# Nanobody variants against a PTS EIIB component

The target was N-acetylgalactosamine-specific PTS system EIIB component 1, from Enterobacteriaceae.

Target sequence: MSSPNILLTRIDNRLVHGQVGVTWTSTIGANLLVVVDDVVANDDIQQKLMGITAETYGFGIRFFTIEKTINVIGKAAPHQKIFLICRTPQTVRKLVEGGIDLKDVNVGNMHFSEGEKANQQ

Starting nanobody, numbered sequentially along the chain: EVQLVESGGGLVQAGGSLRLSCAASGFTFRLYDMGWYRQAPGKQRVVVASIGLDGSASYSNSVKGRFTISRDNAKNTVYLQMNSLKPEDTAVYYCAKISGFGAIGDGDDVDYWGQGTQVTVSS

This is the structural model for those sequences.
């Protein structure tokens, strides 16, 4: 049994906006966007909007709270190549504290080894 | 409010077929994995099949090759085609909205359950 296939974690306080998230999904070979945000996980309007973006480019998308992510990320199948999108460095910190191994973290358009305050893009 | 309404259950002879439907409302259906679970008398509710938002399907070993899960995003409906039914398939079948990865599991990633529809397979 392998760990979840998380290709990259991005910190972006707009989460999925314009084509930034979708472009990165295509570039890194991901097929599934996982948006981790306690607000969006309960906001059908934002989910519908981000969902339209993901559908436009043929990608799957999931919306989880931080707690839900910690509980379910280990159930991801190997073929689910995950691009994890977080709003803030605190979100990333909480995921790591919950036991998720996030080795590569991108802030805005930058790539980091661990979480850091997000730059607005 | 989330609603999941199952239909299509009933009494059928062993070897027969049934098609279950689950009409979903109250959420953006196409963005969620969906599943069918079942609960036999005195037993725990267990997964039968799940289907991802991309249409990919997973099945428990006991139904693989006999049951087919499908979804119609235009109708907000998930289906379970059950062929070659056995008395062991007798159970209440539940539609499930899943916030997870669609893996065969114990139901911890299920957000909402339907009311269930009875399937009875006589020998």
């Amino acid at each position: 049994m392998s760990s979840p296939n998380i290709l990259l974690t991005r910190i972006d306080n707009r989460l999925v906006h314009g084509q930034v998230g979708v472009t990165w999904t295509s570039t890194i070979g991901a097929n599934l966007l996982v948006v981790v945000d306690d607000v969006v996980a309960n906001d059908d309007i934002q989910q519908k909007l981000m969902g339209i973006t993901a559908e436009t480019y043929g990608f799957g998308i999931r919306f989880f709270t931080i707690e839900k992510t910690i509980n379910v990320i280990g159930k991801a199948a190997p073929h689910q190549k995950i691009f994890l999108i977080c709003r803030t460095p605190q979100t990333v910190r909480k995921l790591v504290e919950g036991g998720i191994d996030l080795k590569d973290v991108n802030v805005g358009n930058m790539h980091f080894s661990e979480g850091e305050k997000a730059n607005q893009q | 409010e989330v609603q999941l309404v199952e239909s299509g259950g009933g009494l059928v002879q062993a070897g027969g077929s049934l098609r279950l439907s689950c009409a979903a409302s109250g959420f953006t259906f196409r963005l969620y994995d969906m599943g069918w679970y079942r609960q036999a008398p005195g037993k725990q509710r267990v997964v039968v099949a799940s289907i991802g938002l991309d249409g990919s399907a997973s099945y428990s070993n006991s139904v693989k090759g006999r049951f087919t899960i499908s979804r119609d995003n235009a109708k907000n409906t998930v289906y379970l085609q059950m062929n070659s039914l056995k008395p062991e398939d007798t159970a209440v079948y539940y539609c499930a909205k899943i916030s997870g990865f669609g893996a065969i599991g114990d139901g911890d990633d299920v957000d909402y359950w339907g009311q269930g529809t009875q399937v009875t397979v006589s020998s």

All structures and outcomes here were computed, and none was confirmed by experiment.

## CDR1 and the target strand around R62

The first round made the swap L31->T in CDR1. The starting nanobody could not be placed reliably on the target, so the leucine's contacts were unknown. With this swap, predicted binding got far better, and the variant became the parent sequence, the base for further swaps.

T31 rested against the target's A54, E55 and G60, with a backbone-to-backbone hydrogen bond to I61 and another backbone hydrogen bond to R62. A compact threonine probably let the loop lie close enough to pair with the target strand.

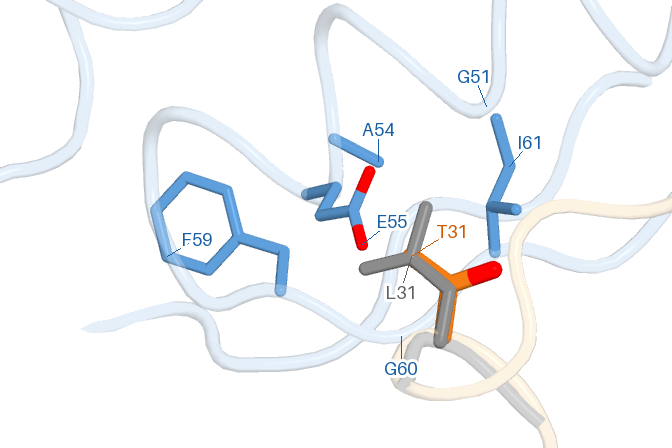
L31->T near target A54, E55, G60 and I61, with the old binder laid onto the new pose (old side chain gray, new one orange, target residues blue). The close-ups each come from a single predicted structure, whose polar contacts are dashed; the text counts only contacts that most of the models share.

Binder D33, also in CDR1, formed a salt bridge with target R62. Applied to the parent sequence, D33->K strongly disfavored predicted binding and was dropped. No dependable complex emerged, plausibly because the swap replaced an attraction with two facing positive charges.

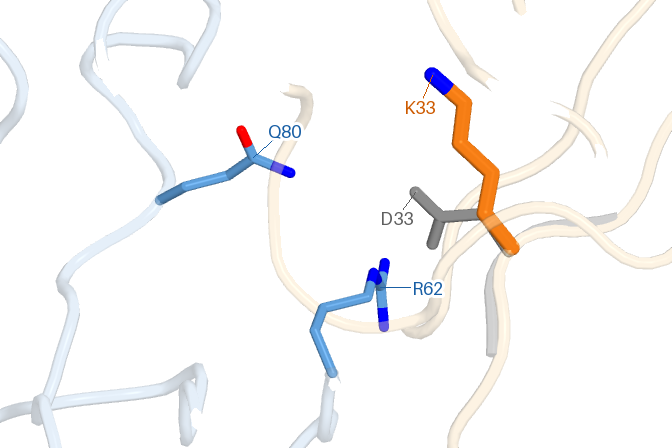
D33->K laid onto the parent's pose, beside target R62 and Q80.

The CDR1 pair G26->Q/T31->Q changed a glycine that grazed target K48 and the threonine lying between the target's helix and strand. Modelled binding afterwards was far weaker, and neither swap was kept. The variant had no reliable placement. Glutamine may have been too long for position 31, though the swaps were not tested separately.

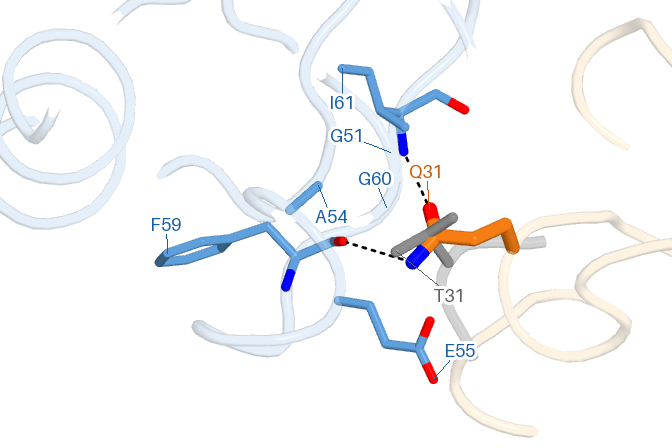
T31->Q among target G51, A54, E55 and F59 to I61.

## CDR3 near target K75 and R62

G102->I added a side chain at a CDR3 position with no consistent target contact. Under this variant, the predicted interaction was favored, and the swap joined the parent sequence. I102 only brushed target K75, A77 and Q80, while binder D106 lost its salt bridge to K75. These contacts did not readily explain the gain; replacing a flexible glycine may have steadied the loop.

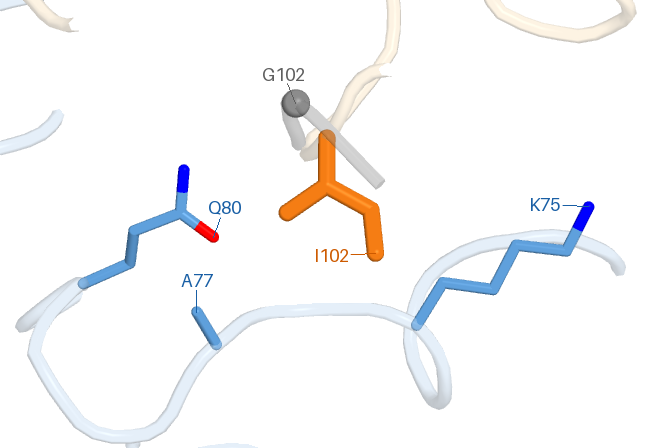
G102->I beside target K75, A77 and Q80.

The next round, G100->P, altered a CDR3 glycine that made a backbone hydrogen bond to target R62. Computed binding got far worse, so glycine stayed. The bound arrangement became uncertain. Proline restricts backbone angles and lacks an amide hydrogen, either of which could have upset this part of the loop.

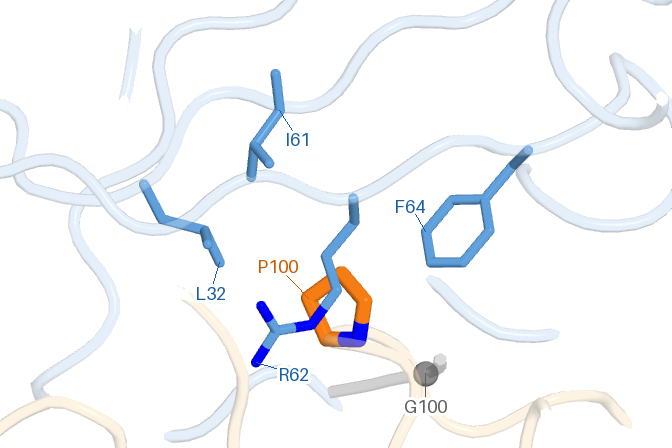
G100->P laid onto the parent's pose, near target L32, I61, R62 and F64.

## CDR2 and the target loop at F59

Binder L53 in CDR2 made glancing contact with target F59 and G60. Introduced into the parent sequence, L53->Y heavily disfavored modelled binding and was set aside. Yet the tyrosine packed against both residues and hydrogen-bonded to the backbone of target N31. The added contacts left the loss unexplained.

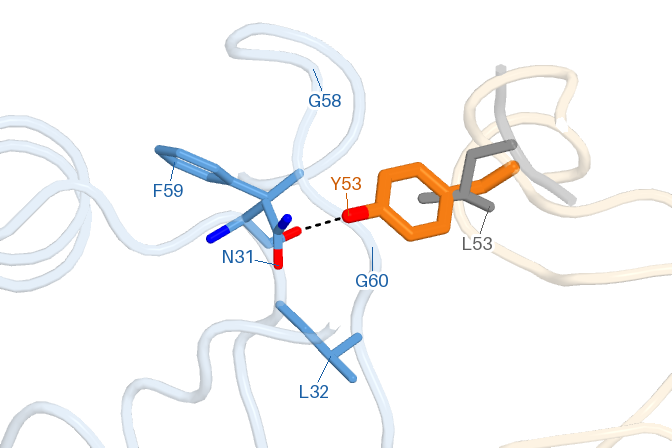
L53->Y beside target N31, F59 and G60.

## The CDR1 helix contacts and the CDR3 pocket

T28->H replaced a CDR1 threonine lying against G51 and I52 of a target helix. Binding after this swap was predicted to be much weaker, and T28 was retained. No trustworthy pose was found. A helix surface at a glycine allows a close approach, which probably suited threonine better than a bulky ring.

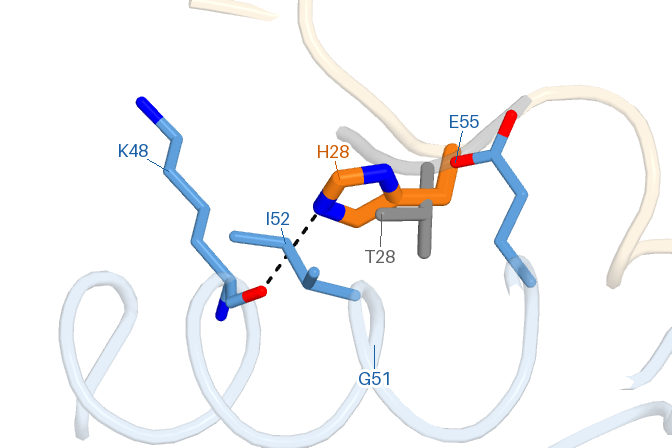
T28->H near target K48, G51, I52 and E55.

R30->N/F101->K changed two loops at once. In CDR1, R30 leaned on target E55 and formed a salt bridge with it. In CDR3, F101 sat in a pocket of target L32, V34, F64, V72, I73, K75, A76, Q80 and I82, with a backbone hydrogen bond to Q80.

Under this variant, the computed interaction was strongly disfavored, and the parent sequence stood. The nanobody had no settled position. Burying a charged lysine in a mostly hydrophobic pocket would be costly, but this round alone could not assign the loss.

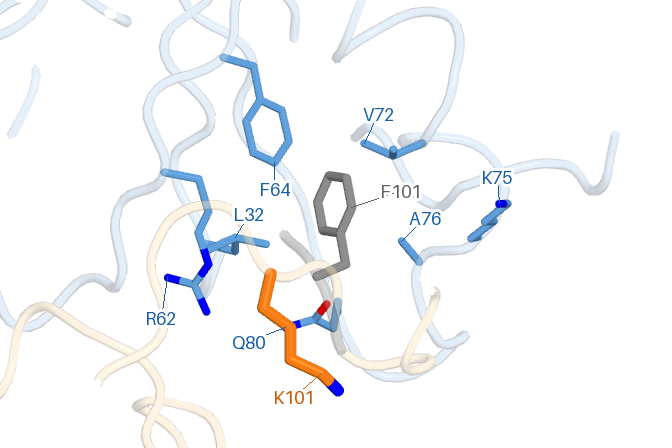
F101->K with target L32, F64, V72, A76 and Q80.

R30->N/I104->T paired the same swap opposite target E55 with a change to a CDR3 isoleucine that skimmed target K75. Predicted binding got better, and both swaps were carried forward.

N30 still lay against E55, with a hydrogen bond replacing the salt bridge. T104 made no lasting contact, and binder T31 gained packing against target I61. The shorter asparagine may have let CDR1 settle closer, though neither swap could be credited alone. The result also pointed to F101->K as the likely problem in the previous round.

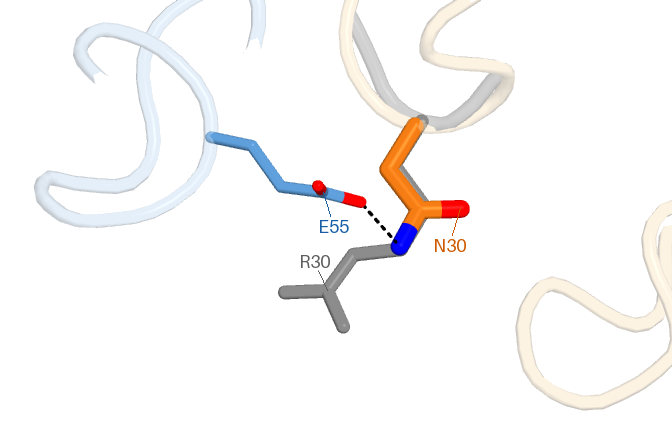
R30->N beside target E55.

## CDR3 around target F64 and V72

F101->N/I102->Y replaced the pocket phenylalanine and its neighbor, which lightly touched target K75, A77 and Q80. Applied to the parent sequence, the pair sharply disfavored predicted binding and was discarded. The complex could not be modelled with confidence. A small, polar asparagine probably filled the pocket poorly, although the tyrosine may have contributed.

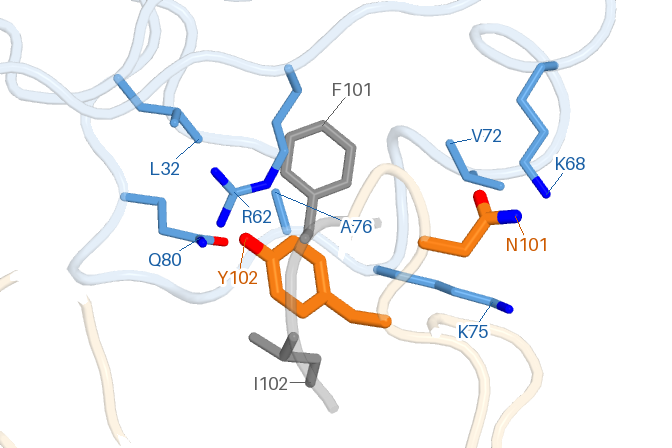
F101->N/I102->Y laid onto the parent's pose, near target L32, V72, K75, A76 and Q80.

S99->G removed a CDR3 side chain in marginal contact with target R62 and F64. Expected binding afterwards was about the same, and the parent sequence kept serine. G99 made the same faint contacts, and binder Y32 gained packing against R62. The serine hydroxyl apparently mattered little.

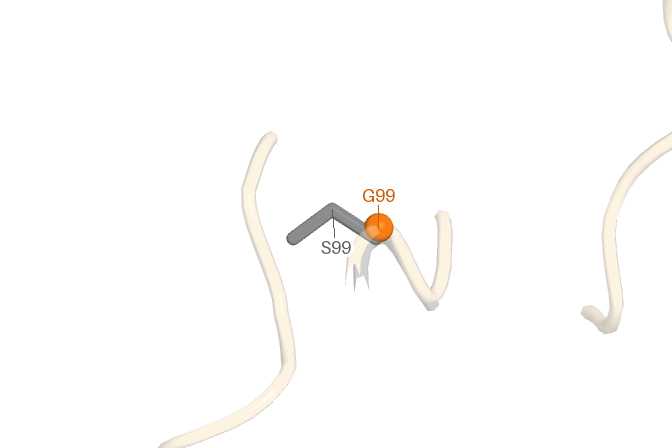
S99->G, with no target residue close enough to be drawn.

I98->V/G100->L changed two CDR3 residues by target R62: I98 grazed it, and G100 made a backbone hydrogen bond to it. Under this variant, the modelled interaction was greatly disfavored, and neither swap was adopted.

Both R62 contacts survived, and L100 packed against target F64 and V72, but binder F101 lost its packing with target I82. The leucine may have crowded the phenylalanine out of its full depth, though an effect of V98 could not be excluded.

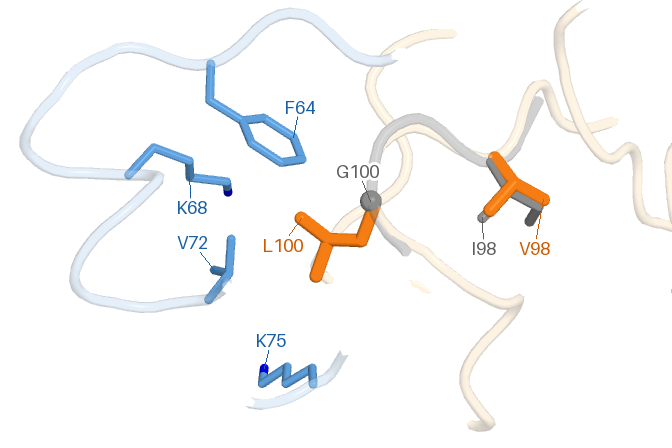
I98->V/G100->L near target F64, K68, V72 and K75.

F101->L/D109->E exchanged the pocket ring for an aliphatic side chain and lengthened a CDR3 aspartate that just reached target K75. Here, computed binding got worse, and the parent sequence was unchanged.

L101 kept the hydrogen bond to target Q80 and the packing with F64, V72, I73 and A76, but no longer packed against L32, V34, Q80 or I82. Binder E109 had no stable contact, while binder L53 gained packing against target G60. Incomplete filling of the pocket was the likelier cause, although the swaps were not separated.

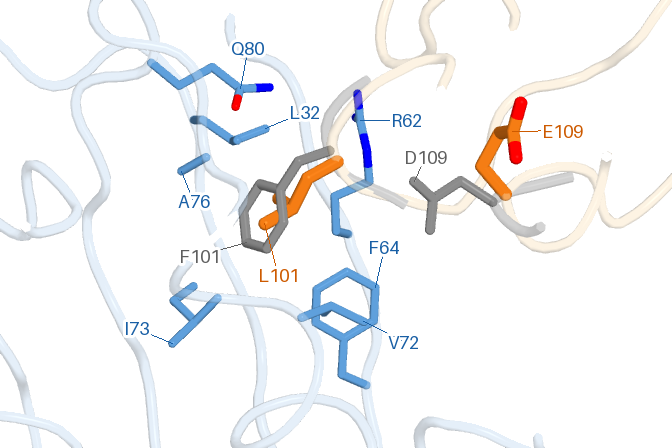
F101->L/D109->E with target L32, F64, V72, I73, A76 and Q80.

F101->Q changed only the residue filling that pocket. Made in the parent sequence, it strongly disfavored predicted binding and was not kept. No reliable pose remained. This single swap suggested that a polar amide could not replace the ring's broad hydrophobic contact.

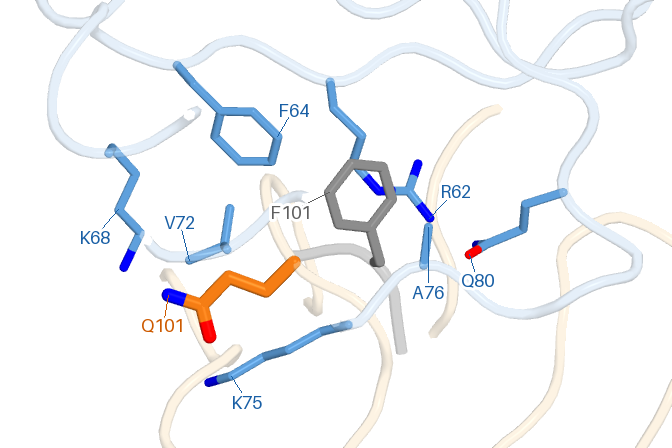
F101->Q laid onto the parent's pose, near target F64, V72, A76 and Q80.

## Binder position 31 and the acidic stretch of CDR3

T31->L/D109->E combined the aspartate swap near target K75 with a return to the starting leucine. T31 had packed against target A54, E55, G60 and I61 and made backbone hydrogen bonds with I61 and R62. Binding after the pair was predicted to be far weaker, and both were dropped.

L31 lay against target G51, A54, E55 and I61 and kept the R62 bond, but lacked the backbone pairing with I61. Binder T28 lost its packing with target G51 and I52. In CDR3, E109 made no persistent contact, and D106 regained its salt bridge to target K75. The larger leucine may have wedged CDR1 out of position.

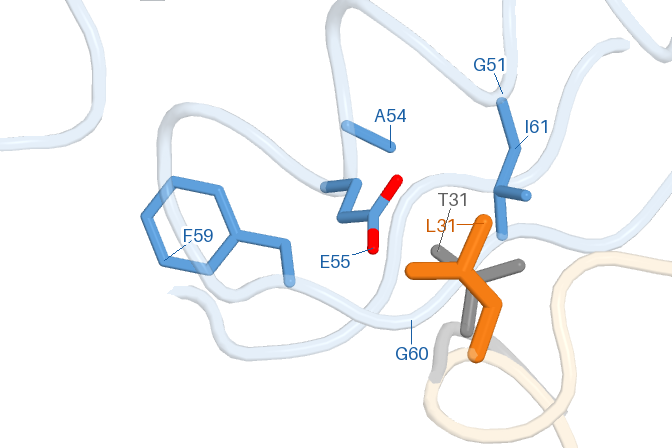
T31->L among target G51, A54, E55, G60 and I61.

D108->E lengthened a CDR3 residue that formed a salt bridge with target K75. Under this variant, the predicted interaction was essentially unaffected, and aspartate stayed. Glutamate made the same bridge, probably because the flexible lysine could reach either acid.

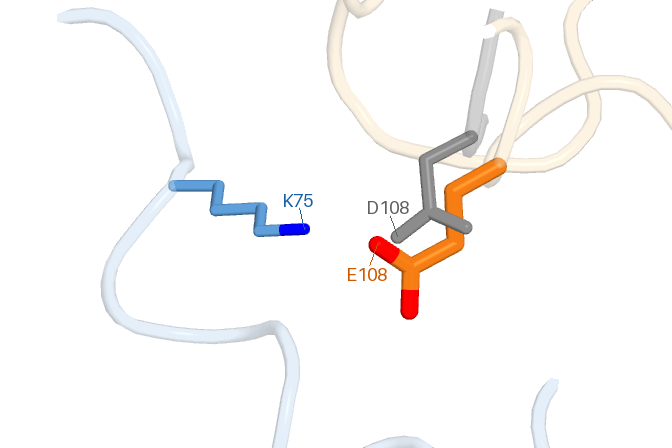
D108->E beside target K75.

T31->L was then made alone, again replacing the threonine between the target's helix and strand. Modelled binding got far worse, and threonine was retained. The variant could not be positioned reliably. Leucine was thus enough to cause a large predicted loss without D109->E, consistent with limited room at this site.

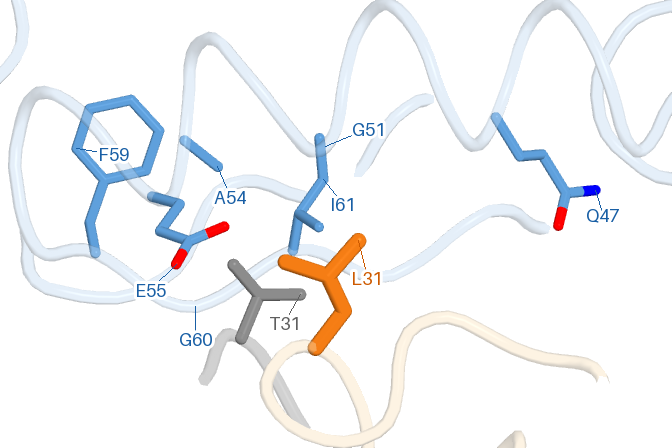
T31->L near target Q47, G51, A54, E55 and F59 to I61.

## The whole interface

The best design of the series carried R30->N/L31->T/G102->I/I104->T. Its predicted binding was far better than that of the starting nanobody, and its interface was modelled with confidence.

Final sequence: EVQLVESGGGLVQAGGSLRLSCAASGFTFNTYDMGWYRQAPGKQRVVVASIGLDGSASYSNSVKGRFTISRDNAKNTVYLQMNSLKPEDTAVYYCAKISGFIATGDGDDVDYWGQGTQVTVSS

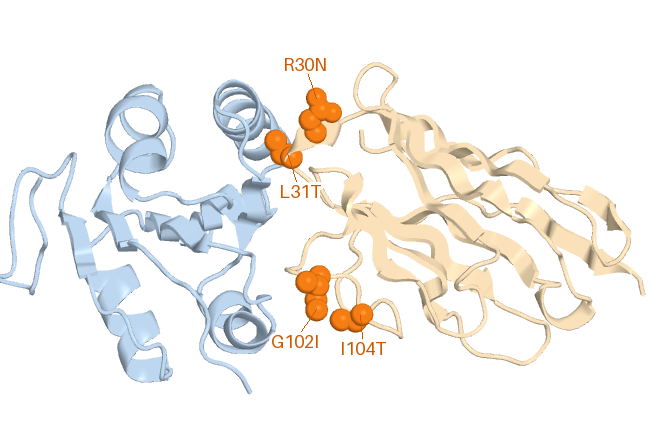
The final complex, with the target pale blue, the binder pale orange and side chains that differ from the start as orange spheres.

The predictions favored two anchors. In CDR1, they preferred compact threonines at 28, against target G51 and I52, and at 31, where the backbone paired with target I61. An acidic D33 met target R62, and a polar N30, adopted together with T104, hydrogen-bonded to target E55. In CDR3, they favored phenylalanine at 101 to fill the hydrophobic pocket, flanked by glycine at 100 and isoleucine at 102. Either acid at 108 suited target K75, and position 99 accepted serine or glycine.

The predictions argued against bulkier residues at binder positions 28 and 31, a positive charge at 33, tyrosine at 53, proline at 100 and polar side chains at 101. Leucine at 100 or 101 also looked unfavorable, though each was seen only alongside another swap.